Q: The target is a TrkA C-terminal domain-containing protein from Alkalibacterium, possibly just one domain of it.

Target sequence: MLQKKIHQIPKVFEGEVIEFEVSVEPDSDLDGMMARYLRLPYGSKLVKVRRHNNEFIPHQDTVFWSGDELFFTADSGFVSEVKKQLDKLN

Starting minibinder: SYRRLYEIYEREFNRLLPIAEALLEEVKGSREEYQILEHAAFTFERARERLEEGADAGGIELAERAIRKIKRLIEFLESEAERLRAQQ

Backbone model:
């Protein structure tokens, strides 16, 4: 009789910050949007942008373009909601 | 119908385009701000193309996105124009 070792799987704790990436799709709402107009749910923020293999910290006047990779952090309890809202824009 | 919705959106976009152009001239808009307007116009053109191909729902969505893009730009430019007028 075989038992699986599942107690070694890391658990997400309340308040843990999760990092994830969104690629800006052509003609999405994100494509051509200034960062100041990106409305993020509580507990999330945009921390950097990768464009043409260069990374930079966005400011409110930064414009996103198709092919940009947007890097976010979100509290673990809100990651689903943040991704859902970003999917509506993209 | 999708054709009727498109015609409503086309009238709206055509109304907004000269407003955005005038604001860009007034505030001496940056190269990137002009690119946002140009991109919105290209998005609207792609909406028309989708409707011509029979991809009606997709075309309407692109028209709506184009209108959102130009409206956000106008809102930003109006704020900038107001700031500049207040400095004089």

All structures and outcomes here are computed predictions, with no binding measured.

Would you expect I to K at position 36, L to Y at 62 and E to K at 75 to destabilise the binder–target complex?

A: Yes, it is likely destabilised severely, and the mutant has no reliable placement. The binder's I36, in helix 2, originally rests against target M34, V63 and W65, so a charge there is a plausible culprit. In helix 3, L62 touches target D27 and E75 has no lasting contact. The starting design remains the template, the design to beat.

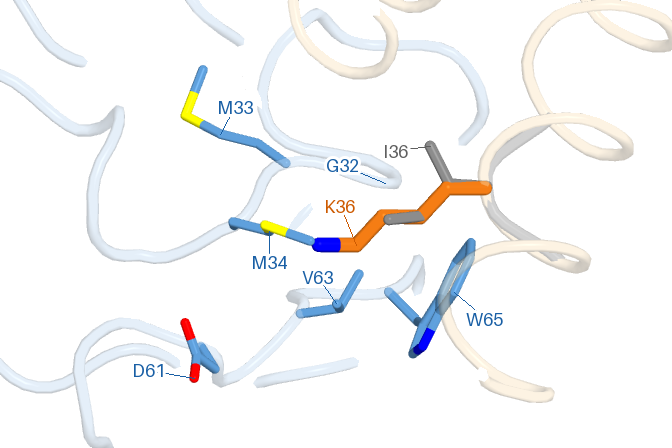
I to K at 36, overlaid on the earlier pose near M34, V63 and W65, with the old side chain gray, the new orange and target residues blue. Each close-up shows one of several predicted models, with close polar atoms joined by dashes; a bond that most other predictions lack is treated as absent in the text.

Q: Could E to D at position 33, L to M at 62 and R to K at 68 boost affinity?

A: No, they likely reduce it greatly, leaving no dependable pose. In the template, E33 in helix 2 lies against target M34, L62 meets target D27, and R68 in helix 3 forms a salt bridge with target D29. These contacts don't explain why such conservative edits cost so much.

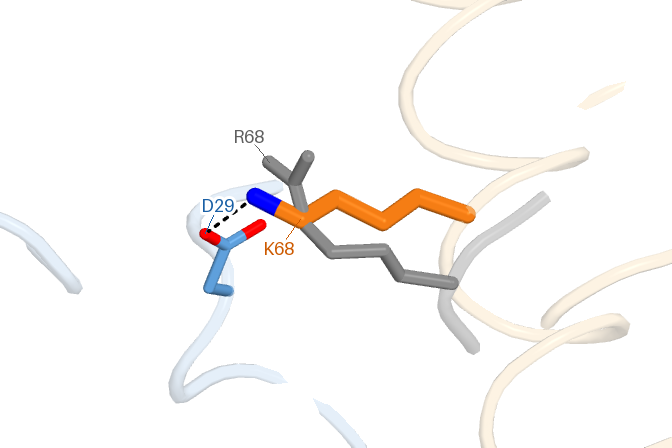
R to K at 68, beside target D29.

Q: Can H to N at position 39, F to Q at 42 and R to F at 68 be regarded as beneficial?

A: Yes, they are predicted to help, and this mutant becomes the template. In helix 2, N39 keeps histidine's hydrogen bond to target D31 and its packing on D31 and W65, though not the bond to D31's backbone. Position 42 has no stable contact either way, and F68 only grazes target D29, giving up the salt bridge. The contacts offer no clear reason for the gain.

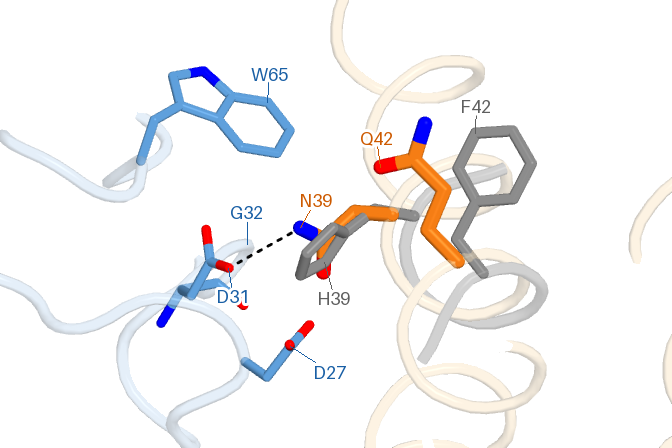
H to N at 39 and F to Q at 42, with target D27, D31 and W65.

Q: Is binding enhanced by L to F at position 62, R to F at 65 and F to P at 76?

A: No, predicted binding is sharply diminished, with no trustworthy pose. The template's helix 3 touches target D27 through L62, hydrogen-bonds to D27's backbone through R65, and covers target M34 and R36 with F76. Phenylalanine's ring cannot make that bond and proline disrupts helices, so either could contribute.

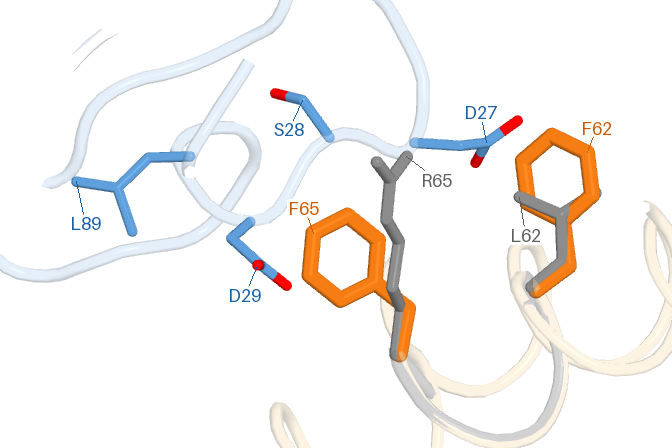
R to F at 65 and L to F at 62, overlaid on the earlier pose near target D27, S28 and D29.

Q: True or false: compared with the template, N to Y at position 39 changes binding very little.

A: False; predicted binding deteriorates drastically, and the binder finds no settled position. N39 hydrogen-bonds to target D31 while nestling against target W65. Since histidine also fits here, the larger tyrosine probably exceeds the available room.

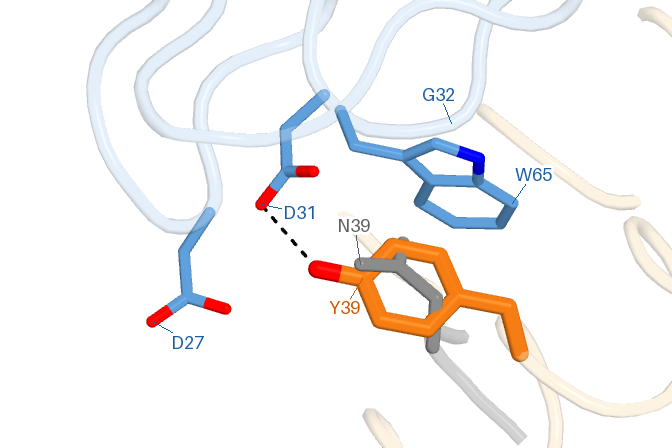
N to Y at 39, with target D31, G32 and W65.

Q: Is complex formation favoured or disfavoured by R to M at position 72?

A: Disfavoured, the prediction says. R72, in helix 3, lies against target M33 and Y37, whereas methionine keeps only Y37. The binder's N39 also stops packing on target D31, despite gains elsewhere at target W65 and S28. A polar tip may suit this position better.

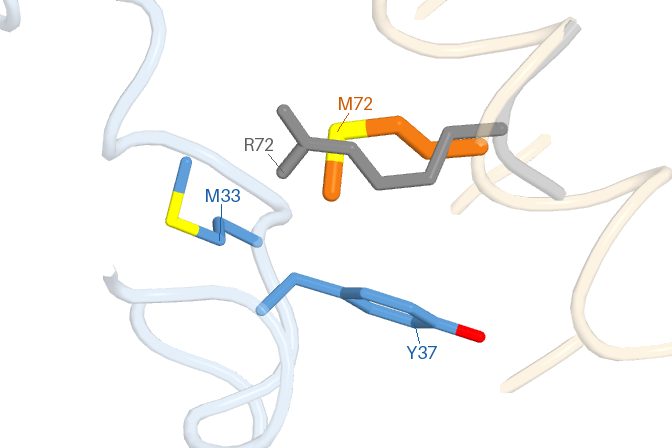
R to M at 72, with target M33 and Y37.

Q: Would you expect E to I at position 32, Q to L at 35 and A to Q at 41 to destabilise the complex?

A: Yes, it is likely destabilised. Within helix 2, position 32 still touches target V63, position 35 still touches target W65, and 41 still has no regular partner. The added hydrophobicity brings no new partners, but the contacts don't account for the decline.

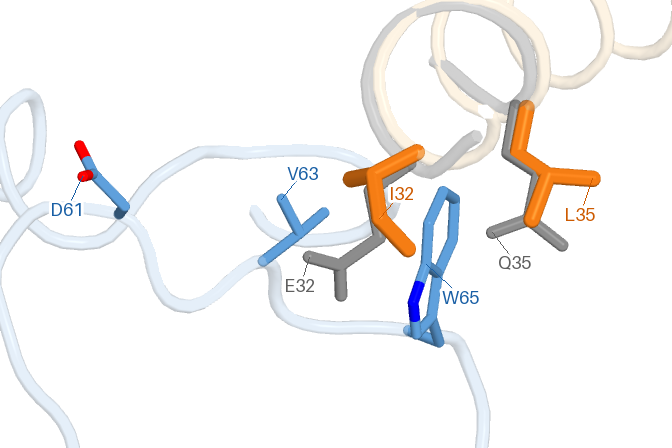
E to I at 32 and Q to L at 35, with target V63 and W65.

Q: Could F to R at position 68 boost affinity?

A: Yes, it likely does, and this mutant becomes the template. Where phenylalanine merely brushes target D29, arginine restores the salt bridge, suggesting that this acidic loop rewards positive charge. The binder's E32 and I36 also pick up contacts with target W65, while L62 slips away from target D27.

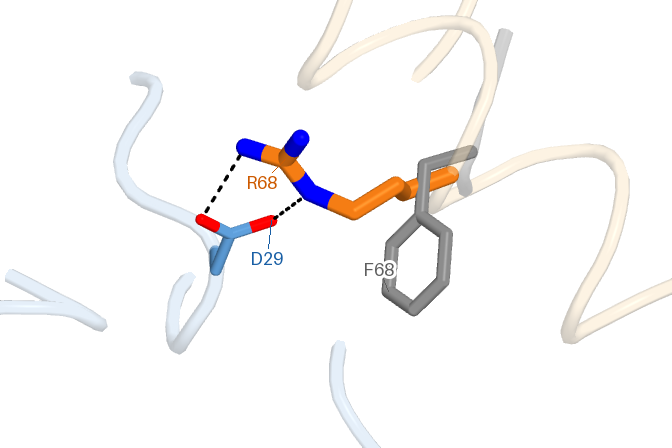
F to R at 68, beside target D29.

Q: Can Q to A at position 88 be regarded as beneficial?

A: No, it is predicted to be inconsequential, so the template stays. This is the binder's terminal residue, and neither side chain holds on to the target.

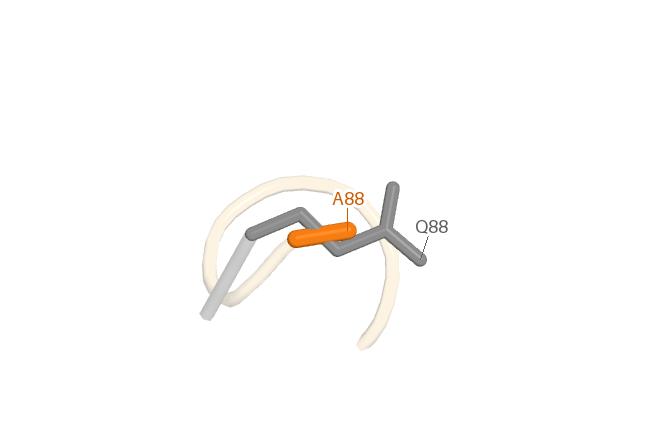
Q to A at 88, with no target residue near enough to draw.

Q: Is binding enhanced by R to A at position 46, R to E at 68 and F to M at 76?

A: No, predicted binding is greatly diminished. R46, in helix 2, gives up its salt bridge to target D27, and E68 loses touch with target D29, which shares its charge. M76 retains phenylalanine's contacts with target M34, R36 and Y37, so the lost charge pairs are the likelier cause.

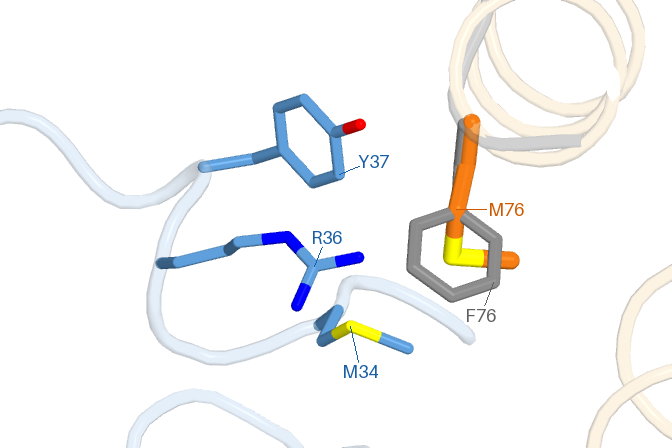
F to M at 76, with target M34, R36 and Y37.

Q: True or false: R to H at position 65 changes binding very little.

A: False; predicted binding deteriorates. Histidine keeps the hydrogen bond to target D27's backbone and the contact with S28, and even adds D29. The contacts therefore don't explain it, though a mostly neutral histidine may complement this acidic stretch less well.

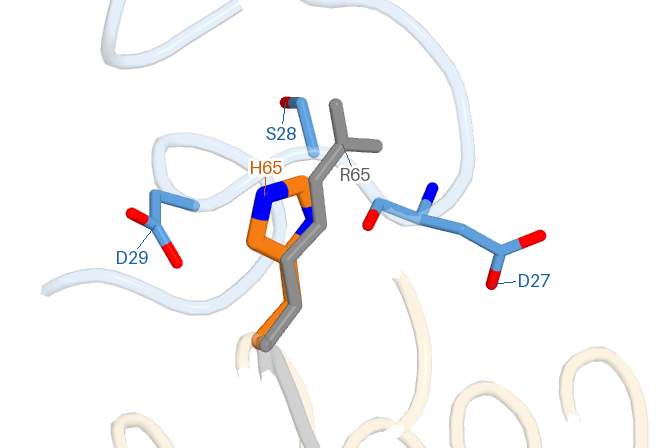
R to H at 65, with target D27, S28 and D29.

Q: Is complex formation favoured or disfavoured by E to L at position 33, Q to E at 42 and F to K at 76?

A: It is predicted to be disfavoured. Position 33 only skims target M34 either way, and 42 loses a faint contact with target D27. K76 keeps target M34 and gains a salt bridge to D61, but leaves Y37 and brings positive charge near R36. That repulsion may contribute, as may placing E42 near the acidic loop.

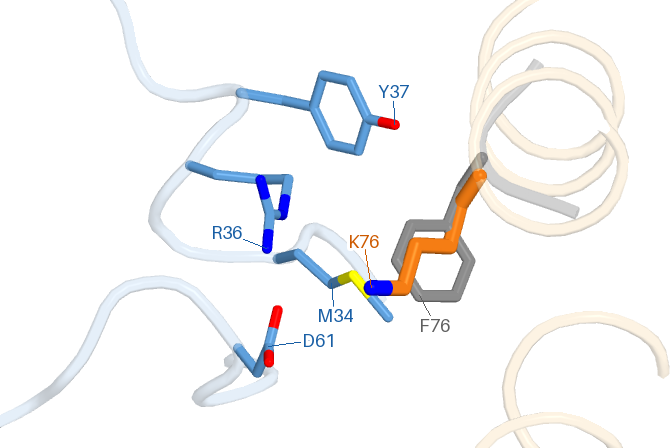
F to K at 76, with target M34, R36, Y37 and D61.

Q: Would you expect E to I at position 32, on its own, to destabilise the complex?

A: No, stability likely stays the same, and the template is kept. Isoleucine still rests on target V63 but gives up glutamate's packing and hydrogen bond with W65, which seem dispensable. This hints that the edits at 35 or 41 drove the earlier decline, although the template differed.

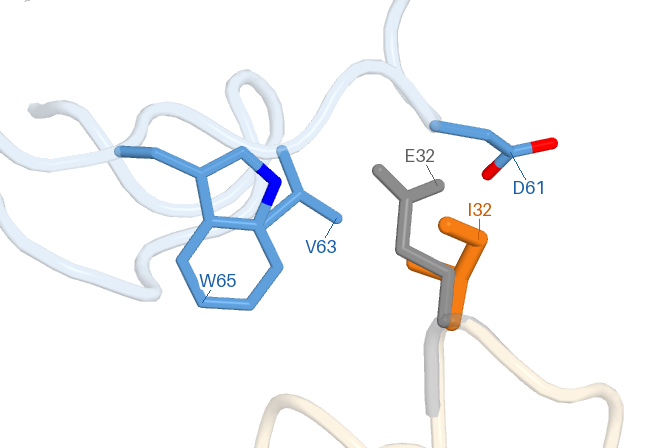
E to I at 32, with target V63 and W65.

Q: Could F to H at position 76 boost affinity?

A: No, it likely stays level, so phenylalanine remains. Histidine keeps target M34 and Y37 and adds a hydrogen bond to Y37, while contact with R36 goes and the binder's E32 and I36 let go of target W65. A smaller, polar ring appears to be an even trade.

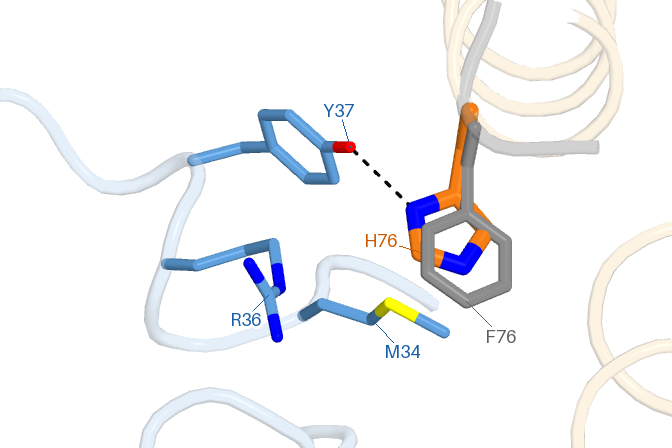
F to H at 76, with target M34, R36 and Y37.

Q: Can E to K at position 33, I to Y at 36 and R to E at 72 be regarded as beneficial?

A: No, they are predicted to be highly detrimental, with no credible pose. The template's E33 hardly reaches target M34, but I36 fits among target M34, V63 and W65, and R72 hydrogen-bonds to target D29's backbone while touching M33 and Y37. Tyrosine could crowd the hydrophobic patch, and glutamate could repel the acidic loop.

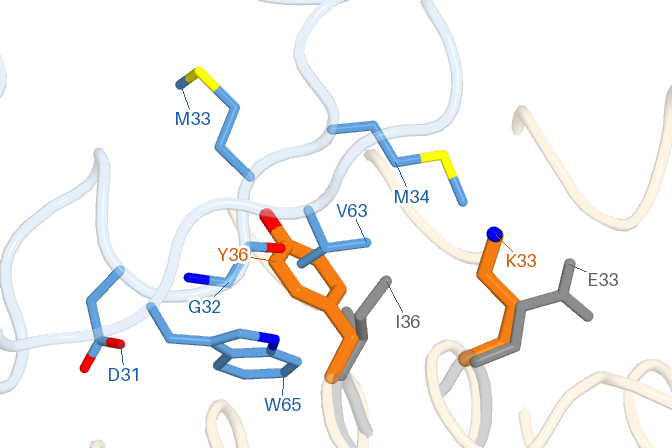
I to Y at 36 and E to K at 33, overlaid on the earlier pose near target M34, V63 and W65.

Q: Is binding enhanced by E to I at position 32, R to K at 72 and F to H at 76?

A: No, predicted binding is essentially unaltered, and the template stands. I32 and H76 make the same contacts as they do singly. K72 keeps target Y37 but loses M33 and the bond to D29's backbone. The binder's K69 gains a salt bridge with target D31, which may compensate.

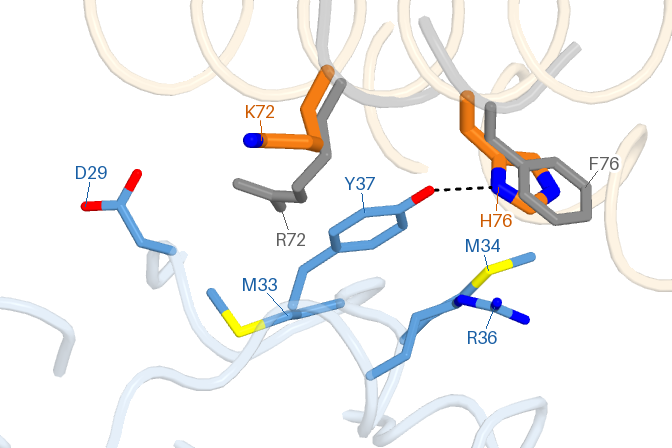
F to H at 76 and R to K at 72, with target D29, M33, M34 and Y37.

Q: True or false: L to F at position 62 changes binding very little.

A: True, as modelled, so leucine stays. Phenylalanine packs against target D27, which leucine scarcely reaches, but the binder's R46 loses its own packing there. This tolerance points to the edits at 65 or 76 in the earlier mutant carrying F62.

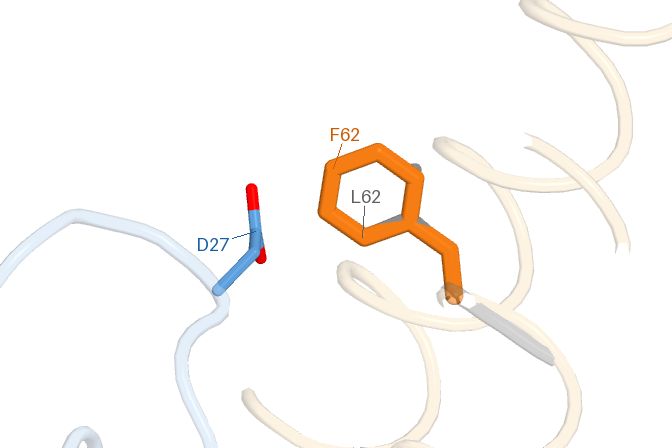
L to F at 62, beside target D27.

Q: Is complex formation favoured or disfavoured by R to Q at position 72?

A: Neither; it is predicted to be unaffected, and arginine is retained. Glutamine keeps target Y37 while dropping M33 and the bond to D29's backbone. Methionine also loses M33 yet fares worse, on an earlier template, so polarity may matter more here than that contact or a positive charge.

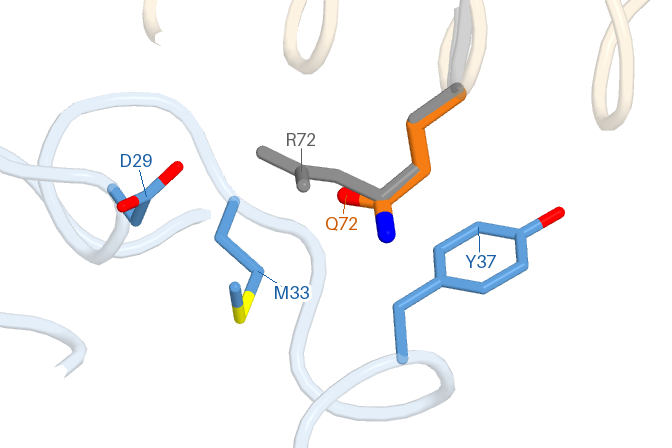
R to Q at 72, with target D29, M33 and Y37.

Q: Would you expect K to L at position 69 to destabilise the complex?

A: Yes, it is likely destabilised severely, with no reliable pose left. K69, in helix 3, hydrogen-bonds to the backbone of target S28 and D31. Leucine's side chain cannot do this, so the lysine probably anchors that loop.

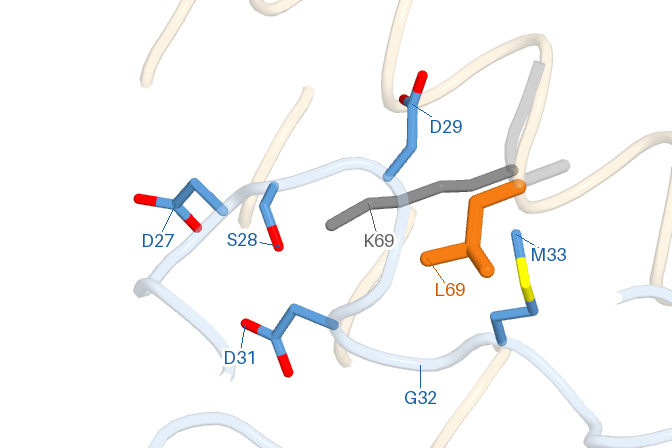
K to L at 69, with target S28, D29 and D31.

Q: Which design comes out best overall?

A: The template carrying H to N at position 39 and F to Q at 42, with R68 restored. It is predicted to bind far better than the start, with a confidently modelled interface. The two edits only appear together, so neither earns the credit alone.

Final sequence: SYRRLYEIYEREFNRLLPIAEALLEEVKGSREEYQILENAAQTFERARERLEEGADAGGIELAERAIRKIKRLIEFLESEAERLRAQQ

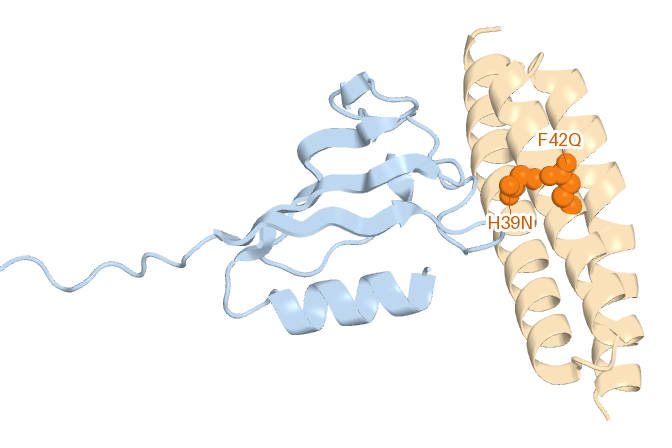
The final complex, with the target pale blue, the binder pale orange and side chains differing from the start as orange spheres.

Q: What does this target want from a binder?

A: The predictions favour positive and polar side chains along the target's acidic loop, D27 to D31. On the binder, that means R46 and T43 at D27, R68 at D29, R65 and K69 bonding to the loop's backbone, and a compact N39 at D31.

Next to these, they favour hydrophobic I36 against target M34, V63 and W65, with Q35 alongside W65. Near target Y37, they favour R, K or Q at binder position 72 and an F or H ring at 76. Positions 32, 62 and 88 tolerate some change.

Single edits argue against tyrosine at 39, histidine at 65, phenylalanine at 68, leucine at 69 and methionine at 72. Combined edits suggest, less certainly, avoiding charge or extra bulk at 36, acidic residues facing the acidic loop, and lysine or proline at 76.